Replacements in an antibody Fv against a bacterial DUF2750 protein

The target was a bacterial DUF2750 domain-containing protein: MKKQNIQNSSYLQRERNFLSTITSEDTFQVIIGNDGSSTLLLWQDEYYMESYLNSCKTPIRLNKVDTVYFLKWMKENHQEMNYAIHPAFGQESPKLSTKELSEKIIEKMESDGDFYDTLRANNLL

The starting Fv, numbered sequentially along each chain, was: VH: EVQLVESGGGLVQPGGSLRLSCAASGFTISDDIMNWVRQAPGKGLEWVGEIRAKQYGGTTHYAESVKGRFTISRDDSKNSLYLQMNSLKTEDTAVYYCAREPQVPIPYGLSSYVVDPWGQGTTVTVSS VL: DIVMTQTPLSLSVTPGQPASISCKSSQSLLFLGSIILLNWVLQKPGQSPQRLIYELSKRASGVPDRFSGSGSGTDFTLKISRVEAEDVGVYYCMQNLRGLTFGQGTKLEIK

All structures and changes in binding described here were computed predictions, and none was checked by experiment.

The first design carried light G99M, replacing a CDR-L3 glycine that grazed target Pro59. The result was a large predicted loss against the start, which remained the incumbent. No reliable pose emerged, possibly because the loop had no room for methionine.

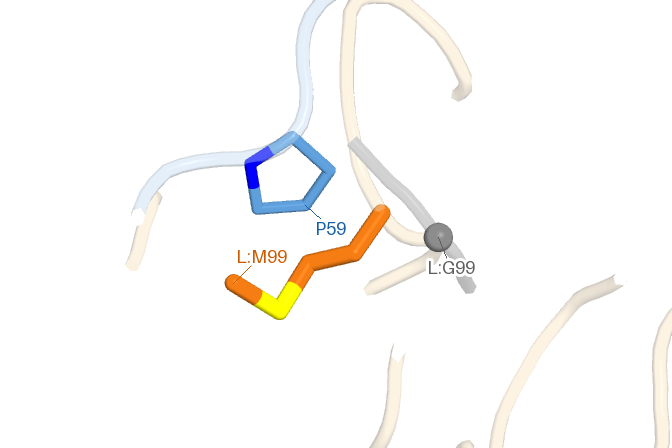
Light G99M near target Pro59, with the old side chain gray, the new one orange and target residues blue. In every panel, a dashed line is a polar contact in that particular model; the text goes by what most predictions agree on, which may be fewer bonds.

Heavy P107I replaced a CDR-H3 proline that rested against target Tyr69. This design was predicted to bind more tightly and became the incumbent. Isoleucine kept that contact and also reached target Val65, suggesting that it covered this hydrophobic patch more fully.

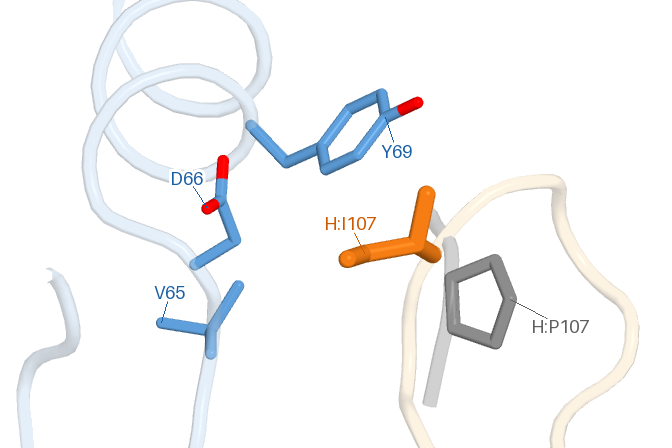
Heavy P107I with target Val65, Asp66 and Tyr69.

Light L32K changed a CDR-L1 leucine that lay against target Leu40 and Trp73 while its backbone hydrogen-bonded to target Asn34 and His78. Predicted affinity was far lower, so leucine stayed. The complex could not be modelled with confidence, but burying a charge among those nonpolar side chains would probably be costly.

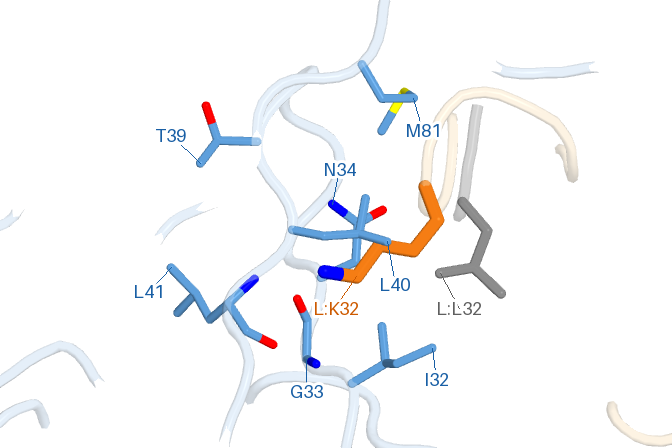
Light L32K overlaid on the incumbent's pose, near target Ile32, Asn34 and Leu40.

In CDR-H3, heavy E101Q altered the glutamate that formed a salt bridge with target Arg61. It was predicted to diminish binding sharply and was dropped. No dependable pose was found. Glutamine has nearly the shape of glutamate, so the missing negative charge was the likely cause.

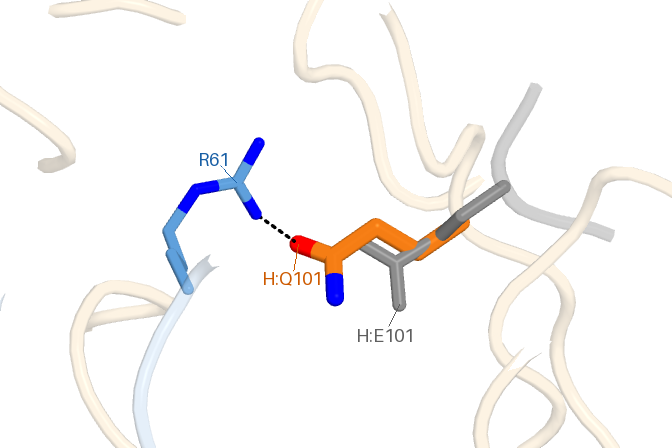
Heavy E101Q beside target Arg61.

Heavy R52V replaced a CDR-H2 arginine that touched target Leu62 and hydrogen-bonded to the backbone of target Ile60. The modelled interface deteriorated severely, and the incumbent stood. The binding mode became uncertain, perhaps because short, branched, nonpolar valine was ill suited to a site facing polar backbone groups.

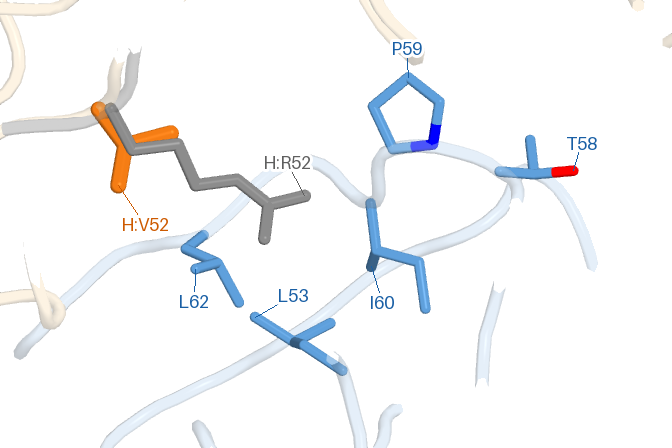
Heavy R52V with target Pro59, Ile60 and Leu62.

Heavy R52V+Y108F paired the same replacement with one at a CDR-H3 tyrosine that brushed target Tyr69. Again the predicted loss was large, and neither was kept. There was no trustworthy pose to inspect. Removing the tyrosine hydroxyl evidently did not compensate for the valine, though its own effect remained unknown.

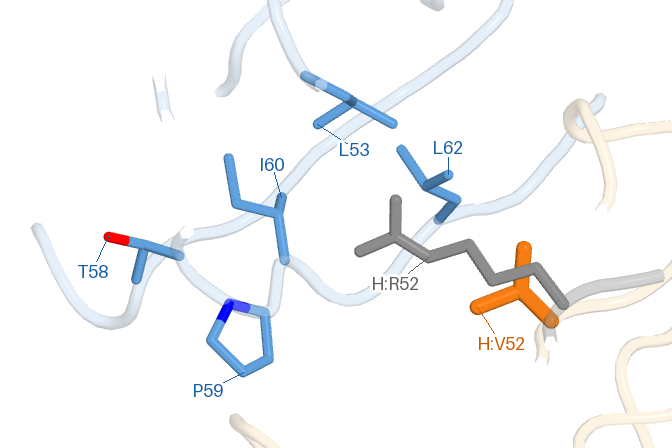
Heavy R52V in the paired design, with target Pro59, Ile60 and Leu62.

Light G99S put a small polar residue in place of the glycine bordering target Pro59. The design was predicted to bind far more weakly and was set aside. It too lacked a convincing pose. Since serine fared like methionine, the loop may have needed a backbone conformation that only glycine adopts easily.

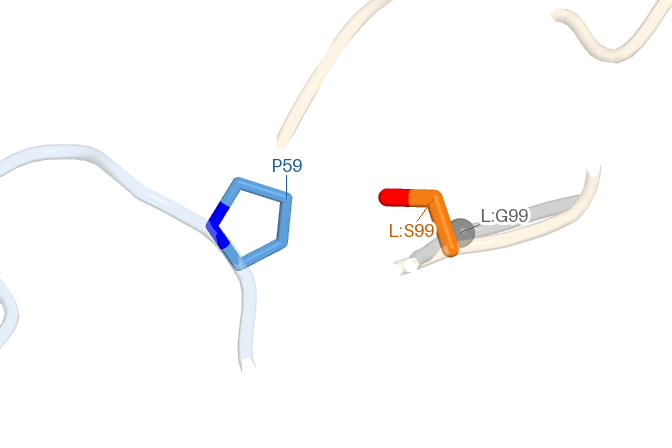
Light G99S beside target Pro59.

Heavy E101D shortened the acidic partner of target Arg61. Predicted affinity was essentially unchanged, and the incumbent kept its glutamate. Aspartate preserved the salt bridge, which, set beside the glutamine result, suggested that charge mattered more here than length.

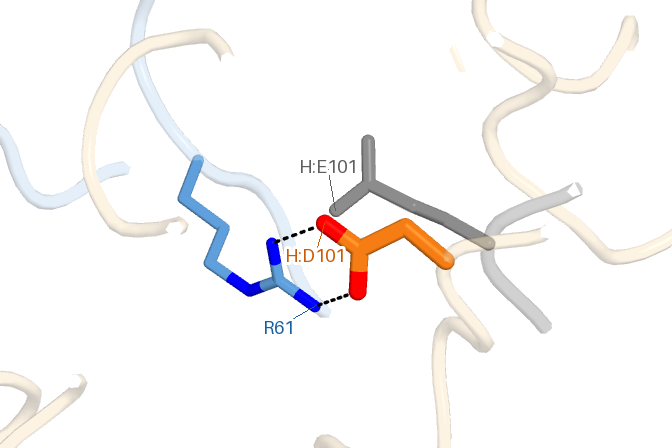
Heavy E101D beside target Arg61.

Light L30I+F31Y changed two CDR-L1 neighbours: the leucine skimmed target Asn34 and Gly36, and the phenylalanine leaned on target Asn34 and Arg61. The pair brought a predicted gain and was carried forward. Isoleucine remained peripheral, while tyrosine kept the ring contacts and added hydrogen bonds to target Asn63 and the backbone of target Arg61. The new hydroxyl offered a plausible explanation, although neither replacement was tried alone.

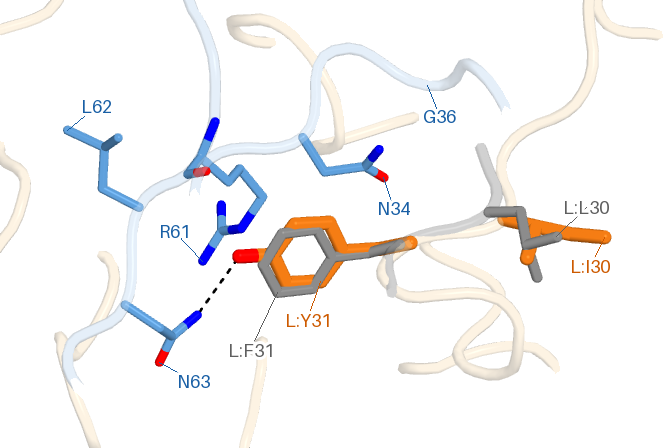
Light L30I+F31Y with target Asn34, Gly36, Arg61 and Asn63.

Heavy I33L+R52Q replaced a CDR-H1 isoleucine in faint contact with target Arg61, along with the arginine that engaged target Ile60 and Leu62. Predicted binding held level, and the incumbent stayed. Glutamine reproduced the arginine's contacts, but leucine made no lasting ones, and heavy Gln103 lost its hydrogen bond to the backbone of target Leu62. The replacements could have been individually neutral or could have cancelled out.

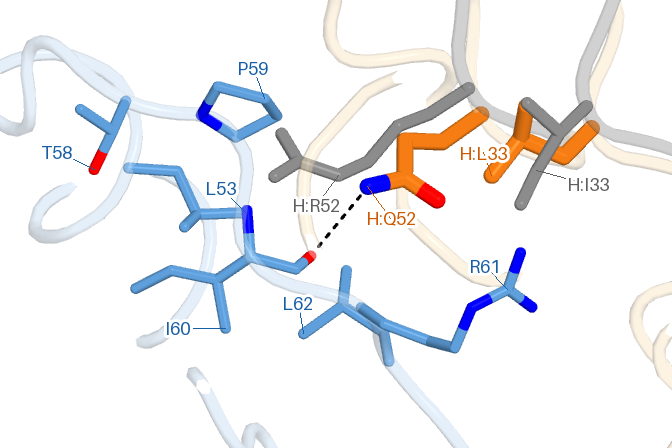
Heavy I33L+R52Q with target Ile60, Arg61 and Leu62.

Heavy Y56R exchanged a CDR-H2 tyrosine that lay across target Met49, Leu62, Asn63 and Lys64 and hydrogen-bonded to that lysine's backbone. Predicted affinity fell steeply, so tyrosine was retained. The Fv could not be placed reliably. Arginine probably sacrificed the ring's broad packing while bringing a positive charge close to target Lys64.

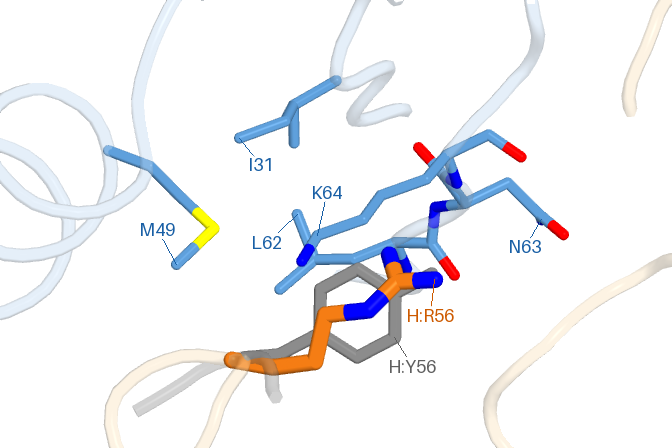
Heavy Y56R overlaid on the incumbent's pose, near target Met49, Leu62, Asn63 and Lys64.

Heavy R52Q then came alone, replacing the arginine that met target Leu62 and the backbone of target Ile60. It was predicted to boost binding and joined the incumbent. This time glutamine only grazed those residues, but heavy Trp47 and Glu50 settled against target Pro59, and heavy His61 hydrogen-bonded to the backbone of target Leu53. Some contacts with target Arg61 were lost. A smaller, neutral but still polar residue may have let the heavy chain sit closer, a benefit that heavy I33L had apparently offset.

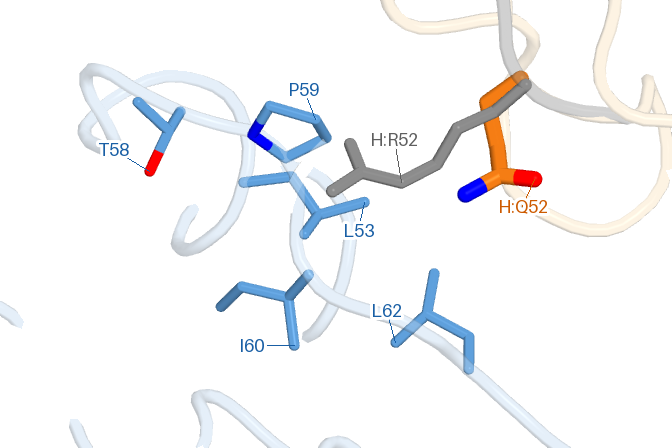
Heavy R52Q with target Leu53, Pro59, Ile60 and Leu62.

Heavy Y113I replaced a CDR-H3 tyrosine that by now made only glancing contact with target Arg61 and Asn63. With no clear predicted gain or loss, it was not adopted. Isoleucine just reached target Arg61, and packing shifted from heavy Ile106 to heavy Ile107, which met target Val65 and Trp73. The loop seemed to trade comparable contacts.

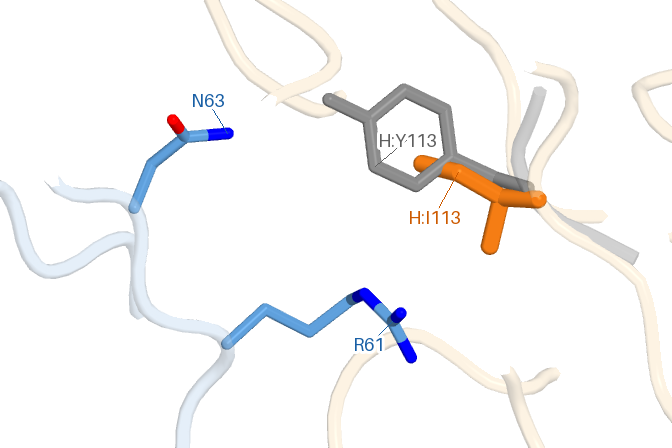
Heavy Y113I with target Arg61 and Asn63.

Light G33A added a methyl group to a CDR-L1 glycine at the fringe of target Met81. The design was predicted to bind more weakly, and glycine stayed. Alanine gained contact with target His78, while heavy Ile106 lost a backbone hydrogen bond to target Asn63. The extra packing may have come at the price of a less favorable loop shape.

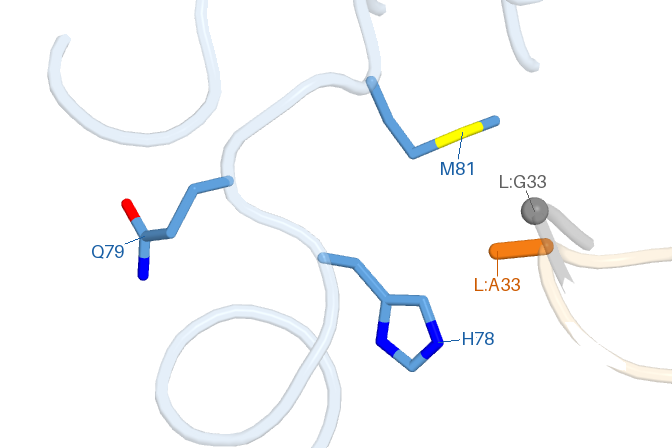
Light G33A with target His78, Gln79 and Met81.

Heavy T59N altered a CDR-H2 threonine nestled against Leu53 in a target helix. The modelled interface deteriorated greatly, leaving the incumbent in place. Asparagine scarcely met target Leu53 and Asn54, heavy Trp47 lost its packing against target Pro59, and heavy His61 lost its bond to target Leu53. Threonine's methyl group may have helped seat this whole region.

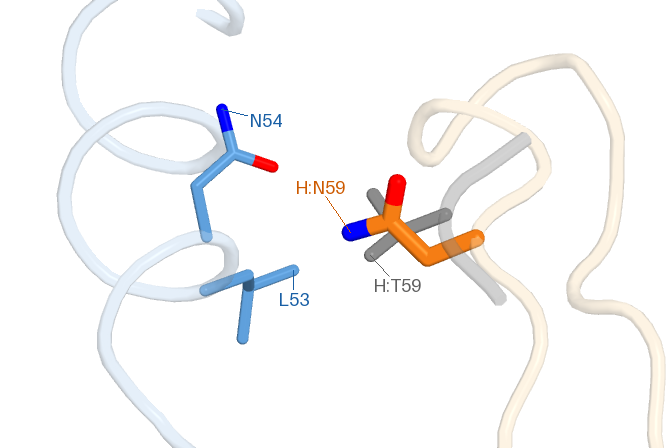
Heavy T59N with target Leu53 and Asn54.

Heavy I33Q introduced an amide in place of the isoleucine that skirted target Arg61. Predicted affinity was lower, and the replacement was discarded. Glutamine touched that arginine just as lightly. Although some contacts formed elsewhere, those with target Pro59 and Leu53 that had accompanied heavy R52Q disappeared. Together with the leucine result, this hinted that isoleucine's particular shape supported its neighbours.

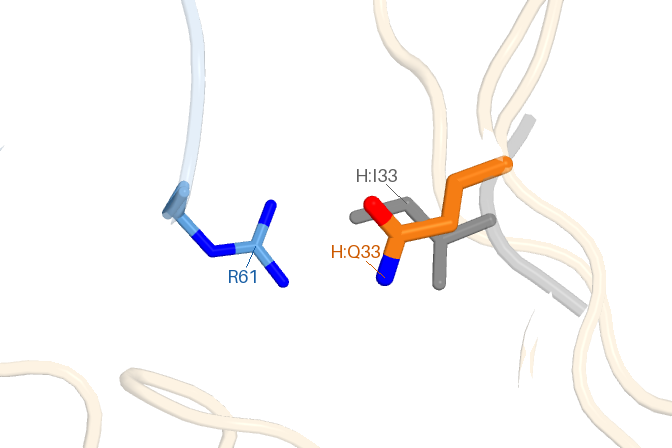
Heavy I33Q beside target Arg61.

Heavy P102W replaced a CDR-H3 proline in marginal contact with target Arg61. A predicted gain made this design the incumbent. Tryptophan itself had no persistent contact with the target. Instead, heavy Tyr108 came against target Lys72 and Trp73, and heavy Leu110 against target Asn63, while heavy Ile106 withdrew from target Asn63 and Val65. The benefit was probably indirect, arising from a reshaped loop.

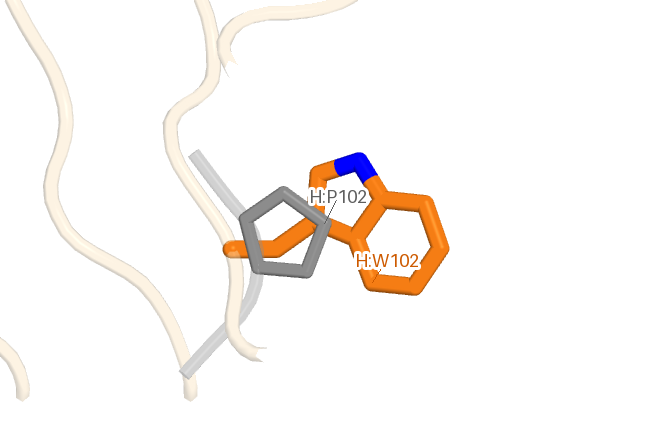
Heavy P102W, with no target residue close enough to be drawn.

The best design overall combined heavy R52Q+P102W+P107I with light L30I+F31Y. It was predicted to bind far more tightly than the start, and its interface was modelled with confidence.

Its sequence was: VH: EVQLVESGGGLVQPGGSLRLSCAASGFTISDDIMNWVRQAPGKGLEWVGEIQAKQYGGTTHYAESVKGRFTISRDDSKNSLYLQMNSLKTEDTAVYYCAREWQVPIIYGLSSYVVDPWGQGTTVTVSS VL: DIVMTQTPLSLSVTPGQPASISCKSSQSLIYLGSIILLNWVLQKPGQSPQRLIYELSKRASGVPDRFSGSGSGTDFTLKISRVEAEDVGVYYCMQNLRGLTFGQGTKLEIK

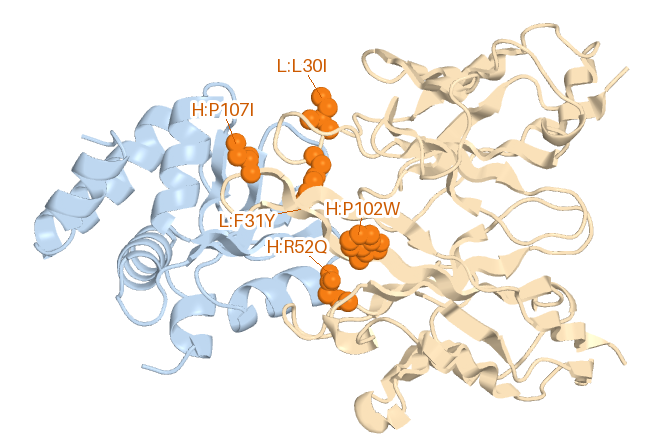
The final complex, with the target pale blue, the binder pale orange and side chains that differ from the start as orange spheres.

The predictions favored a binder built around the target strand from Arg61 to Lys64. That meant an acid of either length at heavy 101 for target Arg61, and tyrosine at heavy 56 for both packing and backbone hydrogen bonding. Tyrosine at light 31, introduced alongside light Ile30, bonded to the same strand. On the flanks, they favored leucine at light 32 against target Leu40, threonine at heavy 59 near target Leu53, and neutral, polar glutamine at heavy 52. Heavy Ile33 and Trp102 appeared to serve mainly as supports, and isoleucine was preferred to proline at heavy 107, although heavy Tyr108 and Leu110 ultimately covered the target's Val65, Tyr69 and Trp73 patch.

The predictions argued against neutralizing heavy 101, placing a positive charge at light 32 or heavy 56, and using valine at heavy 52 or an amide at heavy 33 or 59. They also favored keeping light Gly33 and Gly99, where even small side chains brought predicted losses despite how little those glycines touched the target.